# Mutating a minibinder against a nuclear transport factor 2 family protein

The target is a nuclear transport factor 2 family protein from Mesorhizobium.

Target sequence: MENLQRKLHMTPQECSRIVKLLEAARINDWDRFKALSDGDFANDQSMREQFDGSRLIIDYDRINLEQQFGFGVNSDGFRLITGRLVPRDDQRQHVILTIYSKNLNDGTFISVWTFHEDLDVSSI

Starting binder sequence: MSKFERKLSKIIAHFKKNFDKESLKEAMEKLYDFKSTDSFFSSLFGNIEVSKEDFLEIADEIIDEFFD

Predicted complex (target, then binder):
């Protein structure tokens, strides 16, 4: 009995939210993208600019949560999910989607931290 | 600038766009002992050789420079 979400060490709720976030980006629905983040953006204008740029880079047909998403924790149980999304244009950098996640008694708190192109030009 | 400091500066620059000065300092505290399957983050946080105090002092200096 294999659960793809368990293989990635993400919960079903985390995976579902990620799919919804990426769908909102695909169809250019900023209001829904923002509403899907439980945490407020410290800089709405910056996140809007990231949304506007990143959504145009991503190859949505190649999205694969198992292969493209990593999971991390610290000693206090702080959970961070990092997606490295393949661009449509092979000459561009991957798009990084970083999500803070916290389990609550009545659900999962999910907050988008970053959604922009990888800036490390020295790699690759 | 040391190799460690250059890597840390790049990660802070990656997050800077979405944080204010104080929230970014708080985020860096959470990342000191962060363990991740993602190579982007594990290249720095998986191999931190300085103390937490030194790490945060260096991070605070970089953050202050970006916001000043």
């Amino acid at each position: 009995m294999e659960n793809l979400q368990r293989k990635l060490h993400m919960t079903p709720q985390e995976c579902s939210r990620i799919v919804k976030l990426l769908e909102a980006a695909r169809i250019n629905d900023w209001d829904r993208f923002k509403a899907l983040s439980d945490g407020d953006f410290a800089n709405d204008q910056s996140m809007r600019e990231q949304f506007d740029g990143s959504r145009l880079i991503i190859d949505y047909d190649r999205i694969n949560l198992e292969q493209q998403f990593g999971f991390g924790v610290n000693s206090d149980g702080f959970r961070l999910i990092t997606g490295r999304l393949v661009p449509r244009d092979d000459q561009r950098q991957h798009v990084i989607l970083t999500i803070y996640s916290k389990n609550l008694n009545d659900g999962t708190f999910i907050s988008v931290w970053t959604f922009h192109e990888d800036l490390d030009v020295s790699s690759i | 600038m040391s190799k460690f400091e250059r890597k840390l500066s790049k990660i802070i620059a990656h997050f800077k766009k979405n944080f204010d000065k104080e929230s970014l300092k708080e985020a860096m505290e959470k990342l000191y002992d962060f363990k991740s399957t993602d190579s982007f983050f594990s290249s720095l946080f998986g191999n931190i050789e300085v103390s937490k105090e030194d790490f945060l002092e260096i991070a605070d200096e970089i953050i202050d420079e970006f916001f000043d």

None of these binders has been made or tested, so every structure and binding effect is a prediction.

## F19L + F34Y

What happens when the binder takes F19L + F34Y?

Result: The variant is predicted to bind much more weakly, and it cannot be placed reliably on the target. In the starting design, the binder's loop residue Phe19 rests on the target's Trp113, while Phe34, in helix 2, lies against the target's strand residues Gly72, Val73, Phe78 and Leu80. Leucine gives up an aromatic ring, and tyrosine brings a hydroxyl to a largely nonpolar patch. Either could be responsible.

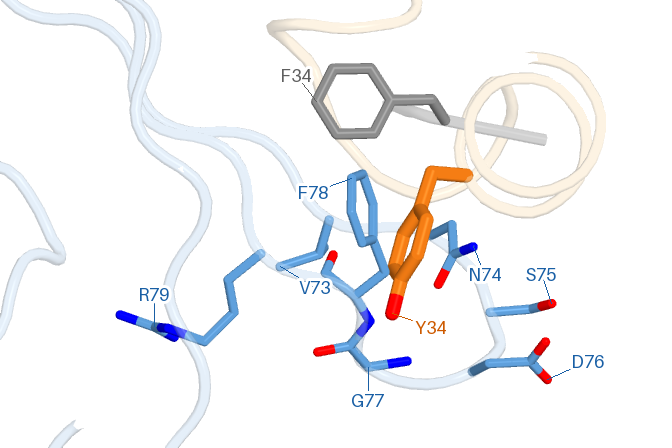
F34Y overlaid on the earlier pose near the target's Val73, Asn74 and Phe78, with the old side chain gray, the new one orange and target residues blue. In every panel, a dashed line is a polar contact in that particular model; the discussion ignores those that don't recur across predictions.

## F19Y

How does F19Y fare by itself?

Result: Predicted binding is far weaker than for the starting design. No dependable pose emerges, although tyrosine keeps the ring that meets the target's Trp113. This suggests that the site has little room for a hydroxyl, or no partner for one.

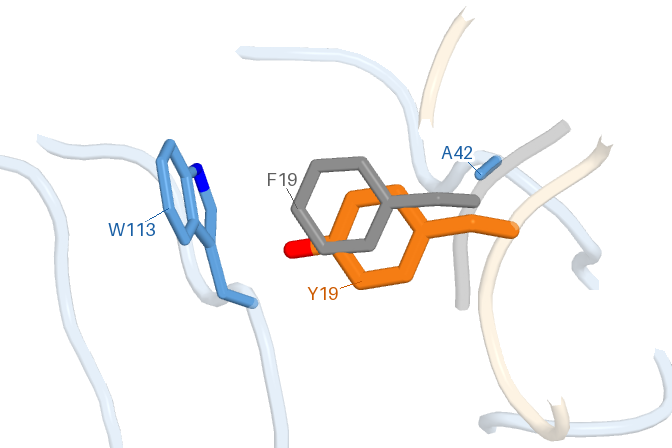
F19Y beside the target's Ala42 and Trp113.

## K17L + K30R

What does K17L + K30R do?

Result: This pair is predicted to bind more weakly, with an uncertain placement. The binder's Lys17, in helix 1, has a backbone hydrogen bond with the target's Ser46. Its Lys30, in helix 2, has one with the target's Asn74 and also leans on Phe78. Leucine removes a charge and arginine enlarges one, but the old contacts do not reveal which matters.

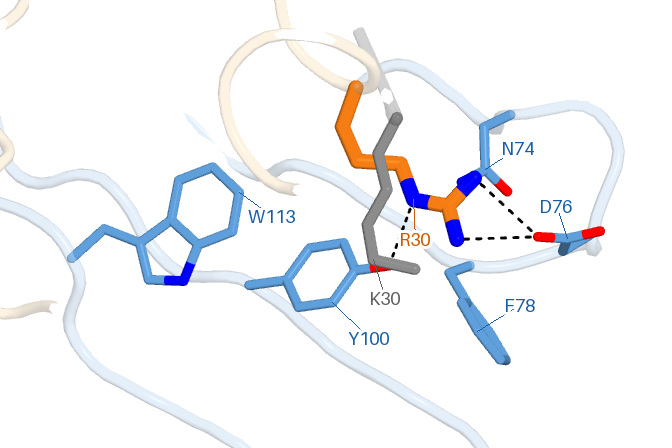
K30R among the target's Asn74, Phe78, Tyr100 and Trp113.

## K10L + F40Y

How does K10L + F40Y compare with the starting design?

Result: It is predicted to bind much more tightly and becomes the best design so far. In helix 1, Lys10 only grazes the target's Asp120, whereas Leu10 settles against Leu119, a natural nonpolar partner. In helix 3, Phe40 merely brushes the target's Arg84 and Asp118. Tyr40 lies against Thr82, Arg84, Ile96 and Asp118, and hydrogen-bonds to Asp118.

The whole binder also shifts. Its Lys3 and Arg6 reach the target's Ile124 and its Lys7 reaches Val121, while His14 leaves the target's Ile96, and backbone hydrogen bonds to His116 and Ser46 disappear. Both mutations look chemically well matched, but neither can be credited separately.

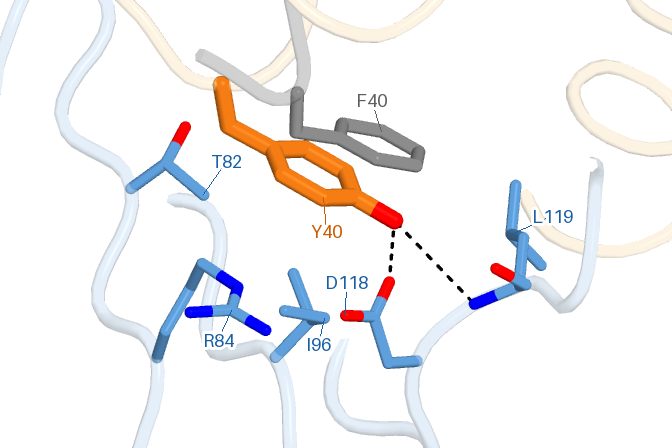
F40Y with the target's Thr82, Arg84, Ile96, Asp118 and Leu119.

## K7D + K16I

With Leu10 and Tyr40 in place, what comes of K7D + K16I in helix 1?

Result: The variant is predicted to bind far more weakly than the best design so far. The binder's Lys7 lies along the target's Val121 and Ile124, but Asp7 makes no lasting contact. Position 16 makes none with either side chain. The binder's Lys3 and Ile11 also lose the target's Ile124 and Leu119. Aspartate probably lacks the long carbon chain needed here, though an indirect effect of Ile16 remains possible.

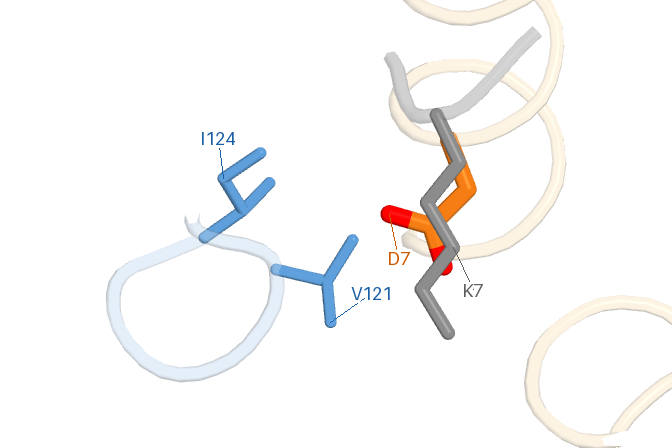
K7D near the target's Val121 and Ile124.

## K3D + F15H

What is the effect of K3D + F15H?

Result: Much weaker binding is predicted, and no trustworthy pose is found. Both positions are in helix 1, where Lys3 touches the target's Ile124 and Phe15 sits against Trp113 and Thr114. Each replacement is smaller and less suited to a nonpolar surface, so both may contribute.

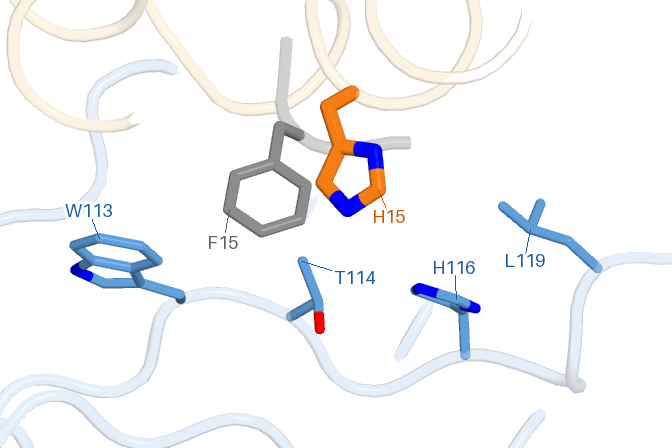
F15H near the target's Trp113, Thr114, His116 and Leu119.

## L10F + F15Y

How does the binder respond to L10F + F15Y?

Result: It is predicted to bind much more weakly. The binder's Phe10 keeps leucine's contact with the target's Leu119 and adds Val121 and Ile124. Tyr15, however, holds only Thr114 and loses Trp113, and the binder's Lys3 slips off Ile124. The larger side chains may be nudging helix 1 out of place. Extra contacts at one position do not guarantee a better prediction.

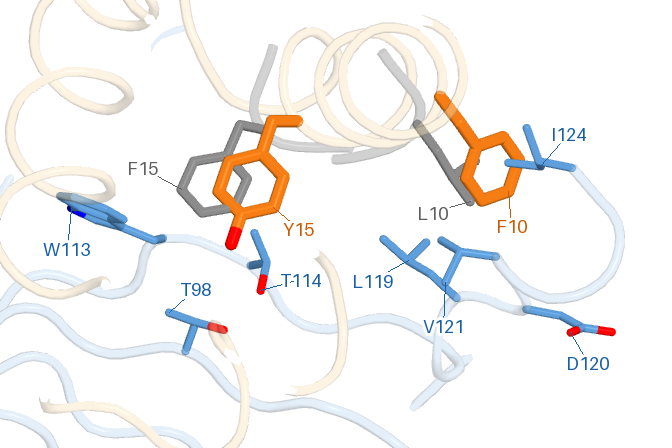
L10F + F15Y with the target's Trp113, Thr114, Leu119, Val121 and Ile124.

## K7G + I11L

What follows from K7G + I11L?

Result: The prediction is for far weaker binding. Glycine has no side chain to replace Lys7 against the target's Val121 and Ile124, and it tends to destabilize helices. Leu11 fails to keep the contact that Ile11 makes with the target's Leu119, and the binder's Lys3 again loses Ile124. The start of helix 1 seems to come loose from the target's C-terminal tail, through either mutation or both.

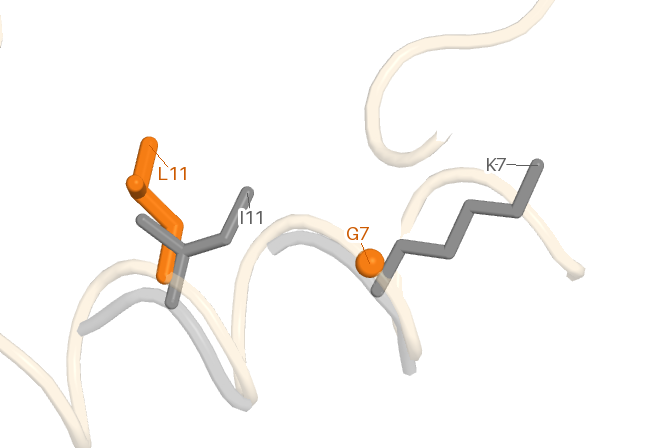
K7G + I11L with the old binder overlaid on the new pose and no target residue near enough to draw.

## N18R

What does N18R change at the end of helix 1?

Result: This variant is predicted to bind more tightly and is now the best design so far. The binder's Asn18 already touches the target's Phe41 and Met47 and hydrogen-bonds to the backbone of Ala42, Val112 and Trp113. Arg18 retains the Phe41, Met47 and Val112 contacts, along with a backbone-to-backbone bond to Ala42. It now lies against Trp113 and gains hydrogen bonds to Ser111 and the backbone of Asp40. Arginine's long stem and hydrogen-donating tip plausibly suit a site that combines nonpolar walls with oxygen acceptors.

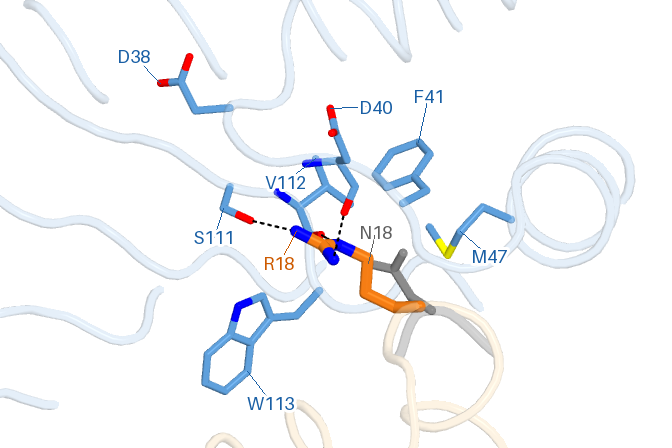
N18R among the target's Asp40, Phe41, Met47, Ser111, Val112 and Trp113.

## F41L

With Arg18 carried forward, how does F41L in the binder's helix 3 fare?

Result: It is predicted to bind more weakly. The binder's Phe41 rests on the target's strand residues Leu80 and Thr98, while Leu41 only skims Leu80. Leucine is still hydrophobic but appears too small to cover this patch.

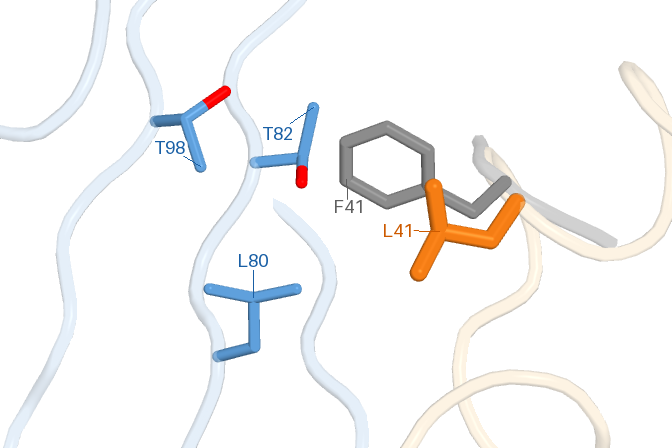
F41L facing the target's Leu80, Thr82 and Thr98.

## A27I

What happens with A27I in helix 2?

Result: Binding is predicted to be much weaker, and the binder has no well-defined position. Its Ala27 sits directly against the target's Trp113. That space probably fits a methyl group but is too tight for branched isoleucine.

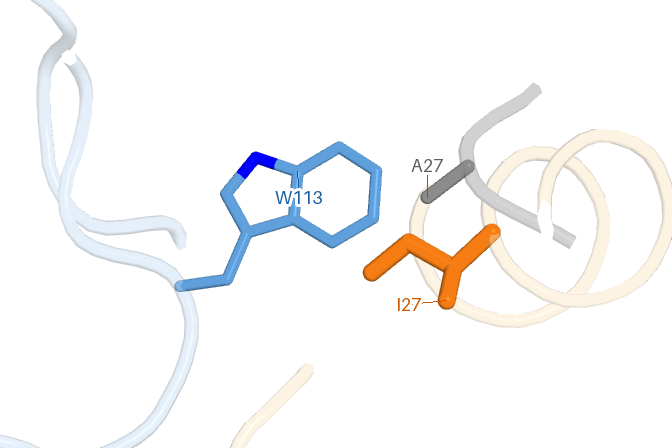
A27I next to the target's Trp113.

## L31E + F41E

What does L31E + F41E do to the complex?

Result: The variant is predicted to bind far more weakly and yields no reliable pose. The binder's Leu31, in helix 2, lightly touches the target's Leu80, and its Phe41 covers Leu80 and Thr98. Glutamates bring negative charge to this largely nonpolar spot, where shedding water is likely to be costly. They may also disturb the binder's own fold.

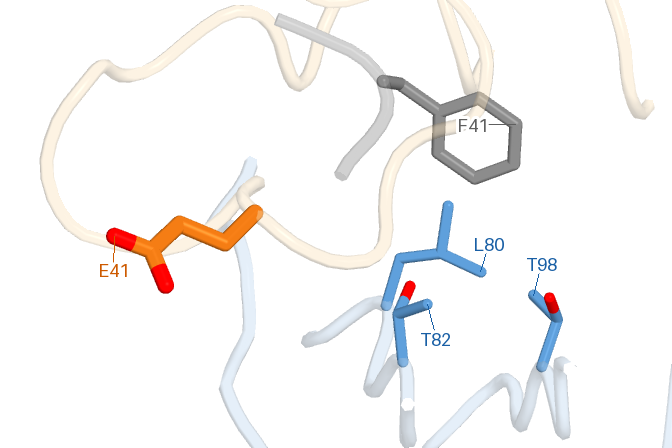
F41E overlaid on the earlier pose, with the target's Leu80, Thr82 and Thr98.

## F15H + F41I

How does F15H + F41I compare with the best design so far?

Result: Here the prediction is much weaker binding, without a settled arrangement of the two chains. The binder gives up the phenyl rings that meet the target's Trp113 and Thr114 at position 15, and Leu80 and Thr98 at position 41. Histidine is more polar and isoleucine is smaller. The outcome agrees with earlier variants at both positions but does not separate their effects.

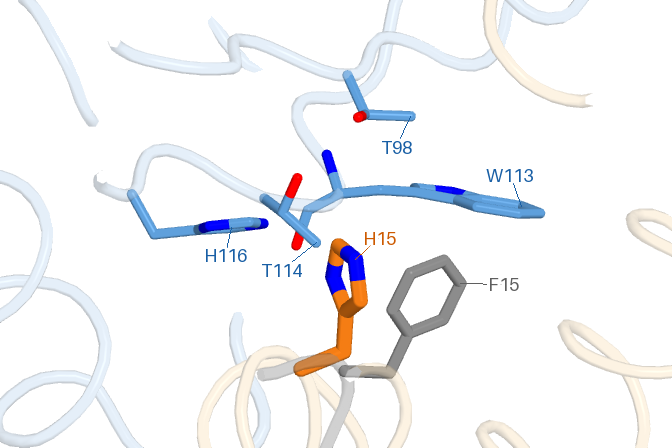
F15H overlaid on the earlier pose, near the target's Thr98, Trp113, Thr114 and His116.

## L31N + F34Y

What is the outcome of L31N + F34Y in helix 2?

Result: This pair is predicted to bind much more weakly, with no convincing pose. The binder's Phe34 is by now nestled among the target's Gly72, Val73, Asn74, Phe78, Arg79, Leu80 and Tyr100, which may leave no space for a hydroxyl. Asn31 meanwhile puts a polar amide where leucine grazes the target's Leu80. As before, F34Y comes with a second mutation, so its own cost is unknown.

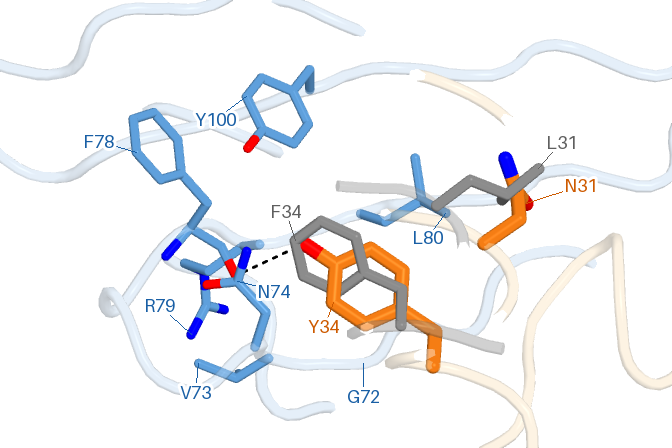
L31N + F34Y with the target's Gly72, Val73, Phe78, Leu80 and Tyr100.

## A27F + L44V

How does the design fare with A27F + L44V?

Result: Predicted binding weakens sharply. The binder's Phe27 still meets the target's Trp113, as alanine does. In helix 3, Leu44 lies against the target's Leu119, whereas the shorter Val44 just brushes Val121. The binder's Arg6, Leu10 and His14 also lose the target's Ile124, Leu119 and His116, respectively, although some contacts form elsewhere. Bulk at position 27 may displace the binder, consistent with A27I, but Val44 could share the blame.

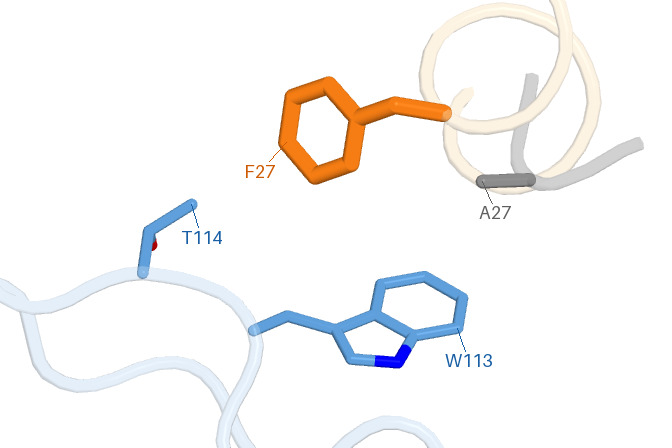
A27F beside the target's Trp113 and Thr114.

## F15K

What does F15K do on its own?

Result: It is predicted to bind far more weakly, and the binder cannot be positioned with any certainty. A flexible, charged chain replaces the ring against the target's Trp113 and Thr114. This single mutation supports the inference that position 15 needs a nonpolar ring.

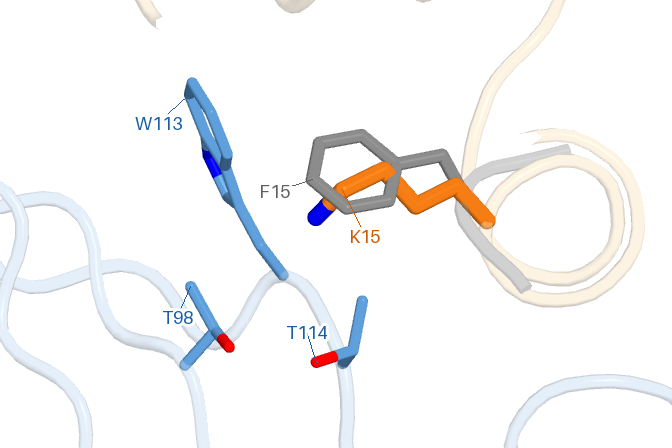
F15K overlaid on the earlier pose, with the target's Thr98, Trp113 and Thr114.

## L31F

What is the effect of L31F in helix 2?

Result: The variant is predicted to bind more tightly and takes over as the best design so far. Where Leu31 only grazes the target's Leu80, Phe31 sits firmly against it. Nearby, the binder's Asp33 gains contact with the target's Asn74 and a hydrogen bond to the backbone of Ser75. The larger ring probably fills a nonpolar gap, which also fits the weaker predictions for variants carrying glutamate or asparagine here.

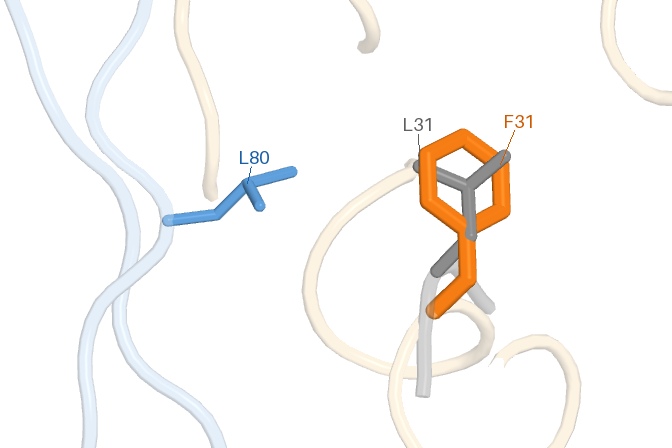
L31F next to the target's Leu80.

## H14P + F15Y

With Phe31 retained, what comes of H14P + F15Y?

Result: It is predicted to bind much more weakly. The binder's His14 touches the target's His116 and Leu119, while Pro14 touches Thr114 and His116 and makes a backbone hydrogen bond with Gln50. Tyr15 keeps both Trp113 and Thr114 this time. Further along the helix, the binder's Lys7 and Leu10 lose the target's Val121 and Leu119. Proline may distort helix 1, though the hydroxyl on Tyr15 could also contribute.

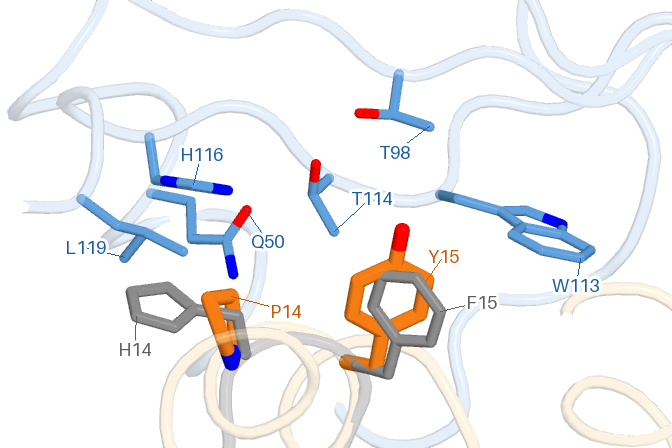
H14P + F15Y with the target's Gln50, Trp113, Thr114, His116 and Leu119.

## The final design

The best design overall carries K10L + N18R + L31F + F40Y. It is predicted to bind much more tightly than the starting design, and its interface is modelled with confidence.

Final binder sequence: MSKFERKLSLIIAHFKKRFDKESLKEAMEKFYDFKSTDSYFSSLFGNIEVSKEDFLEIADEIIDEFFD

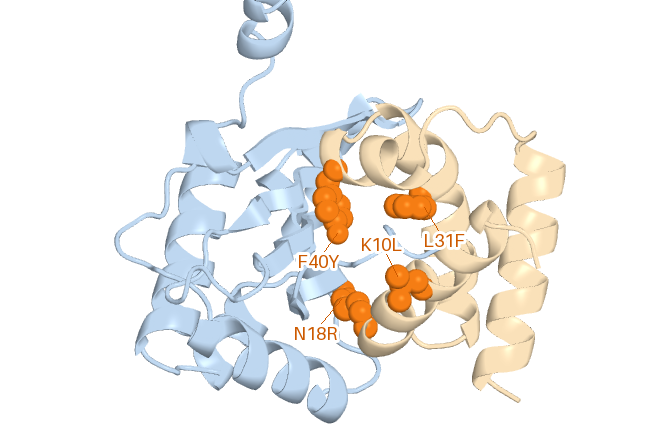
The final complex, with the target pale blue, the binder pale orange and the side chains that differ from the start as orange spheres.

## What this target wants from a binder

Around the target's Trp113, the predictions favor phenylalanine at binder positions 15 and 19 and a small alanine at 27. At position 18 they favor arginine, which lies against that tryptophan while hydrogen-bonding to Ser111 and nearby backbone.

On the target's strands around Leu80, they favor phenylalanine at binder positions 31, 34 and 41, although the evidence for 34 comes only from paired mutations.

Along the target's tail, they favor Leu10 against Leu119 together with Tyr40, whose hydroxyl finds a partner in Asp118. They also favor keeping the binder's long Lys3, Arg6 and Lys7 side chains against the target's Val121 and Ile124.

The predictions argue against polar or charged replacements for the interface phenylalanines at 15 and 19, a smaller side chain at 41, and extra bulk at 27. With less certainty, they also disfavor polar groups near the target's Leu80, and glycine, proline or aspartate at the helix 1 positions that face the target.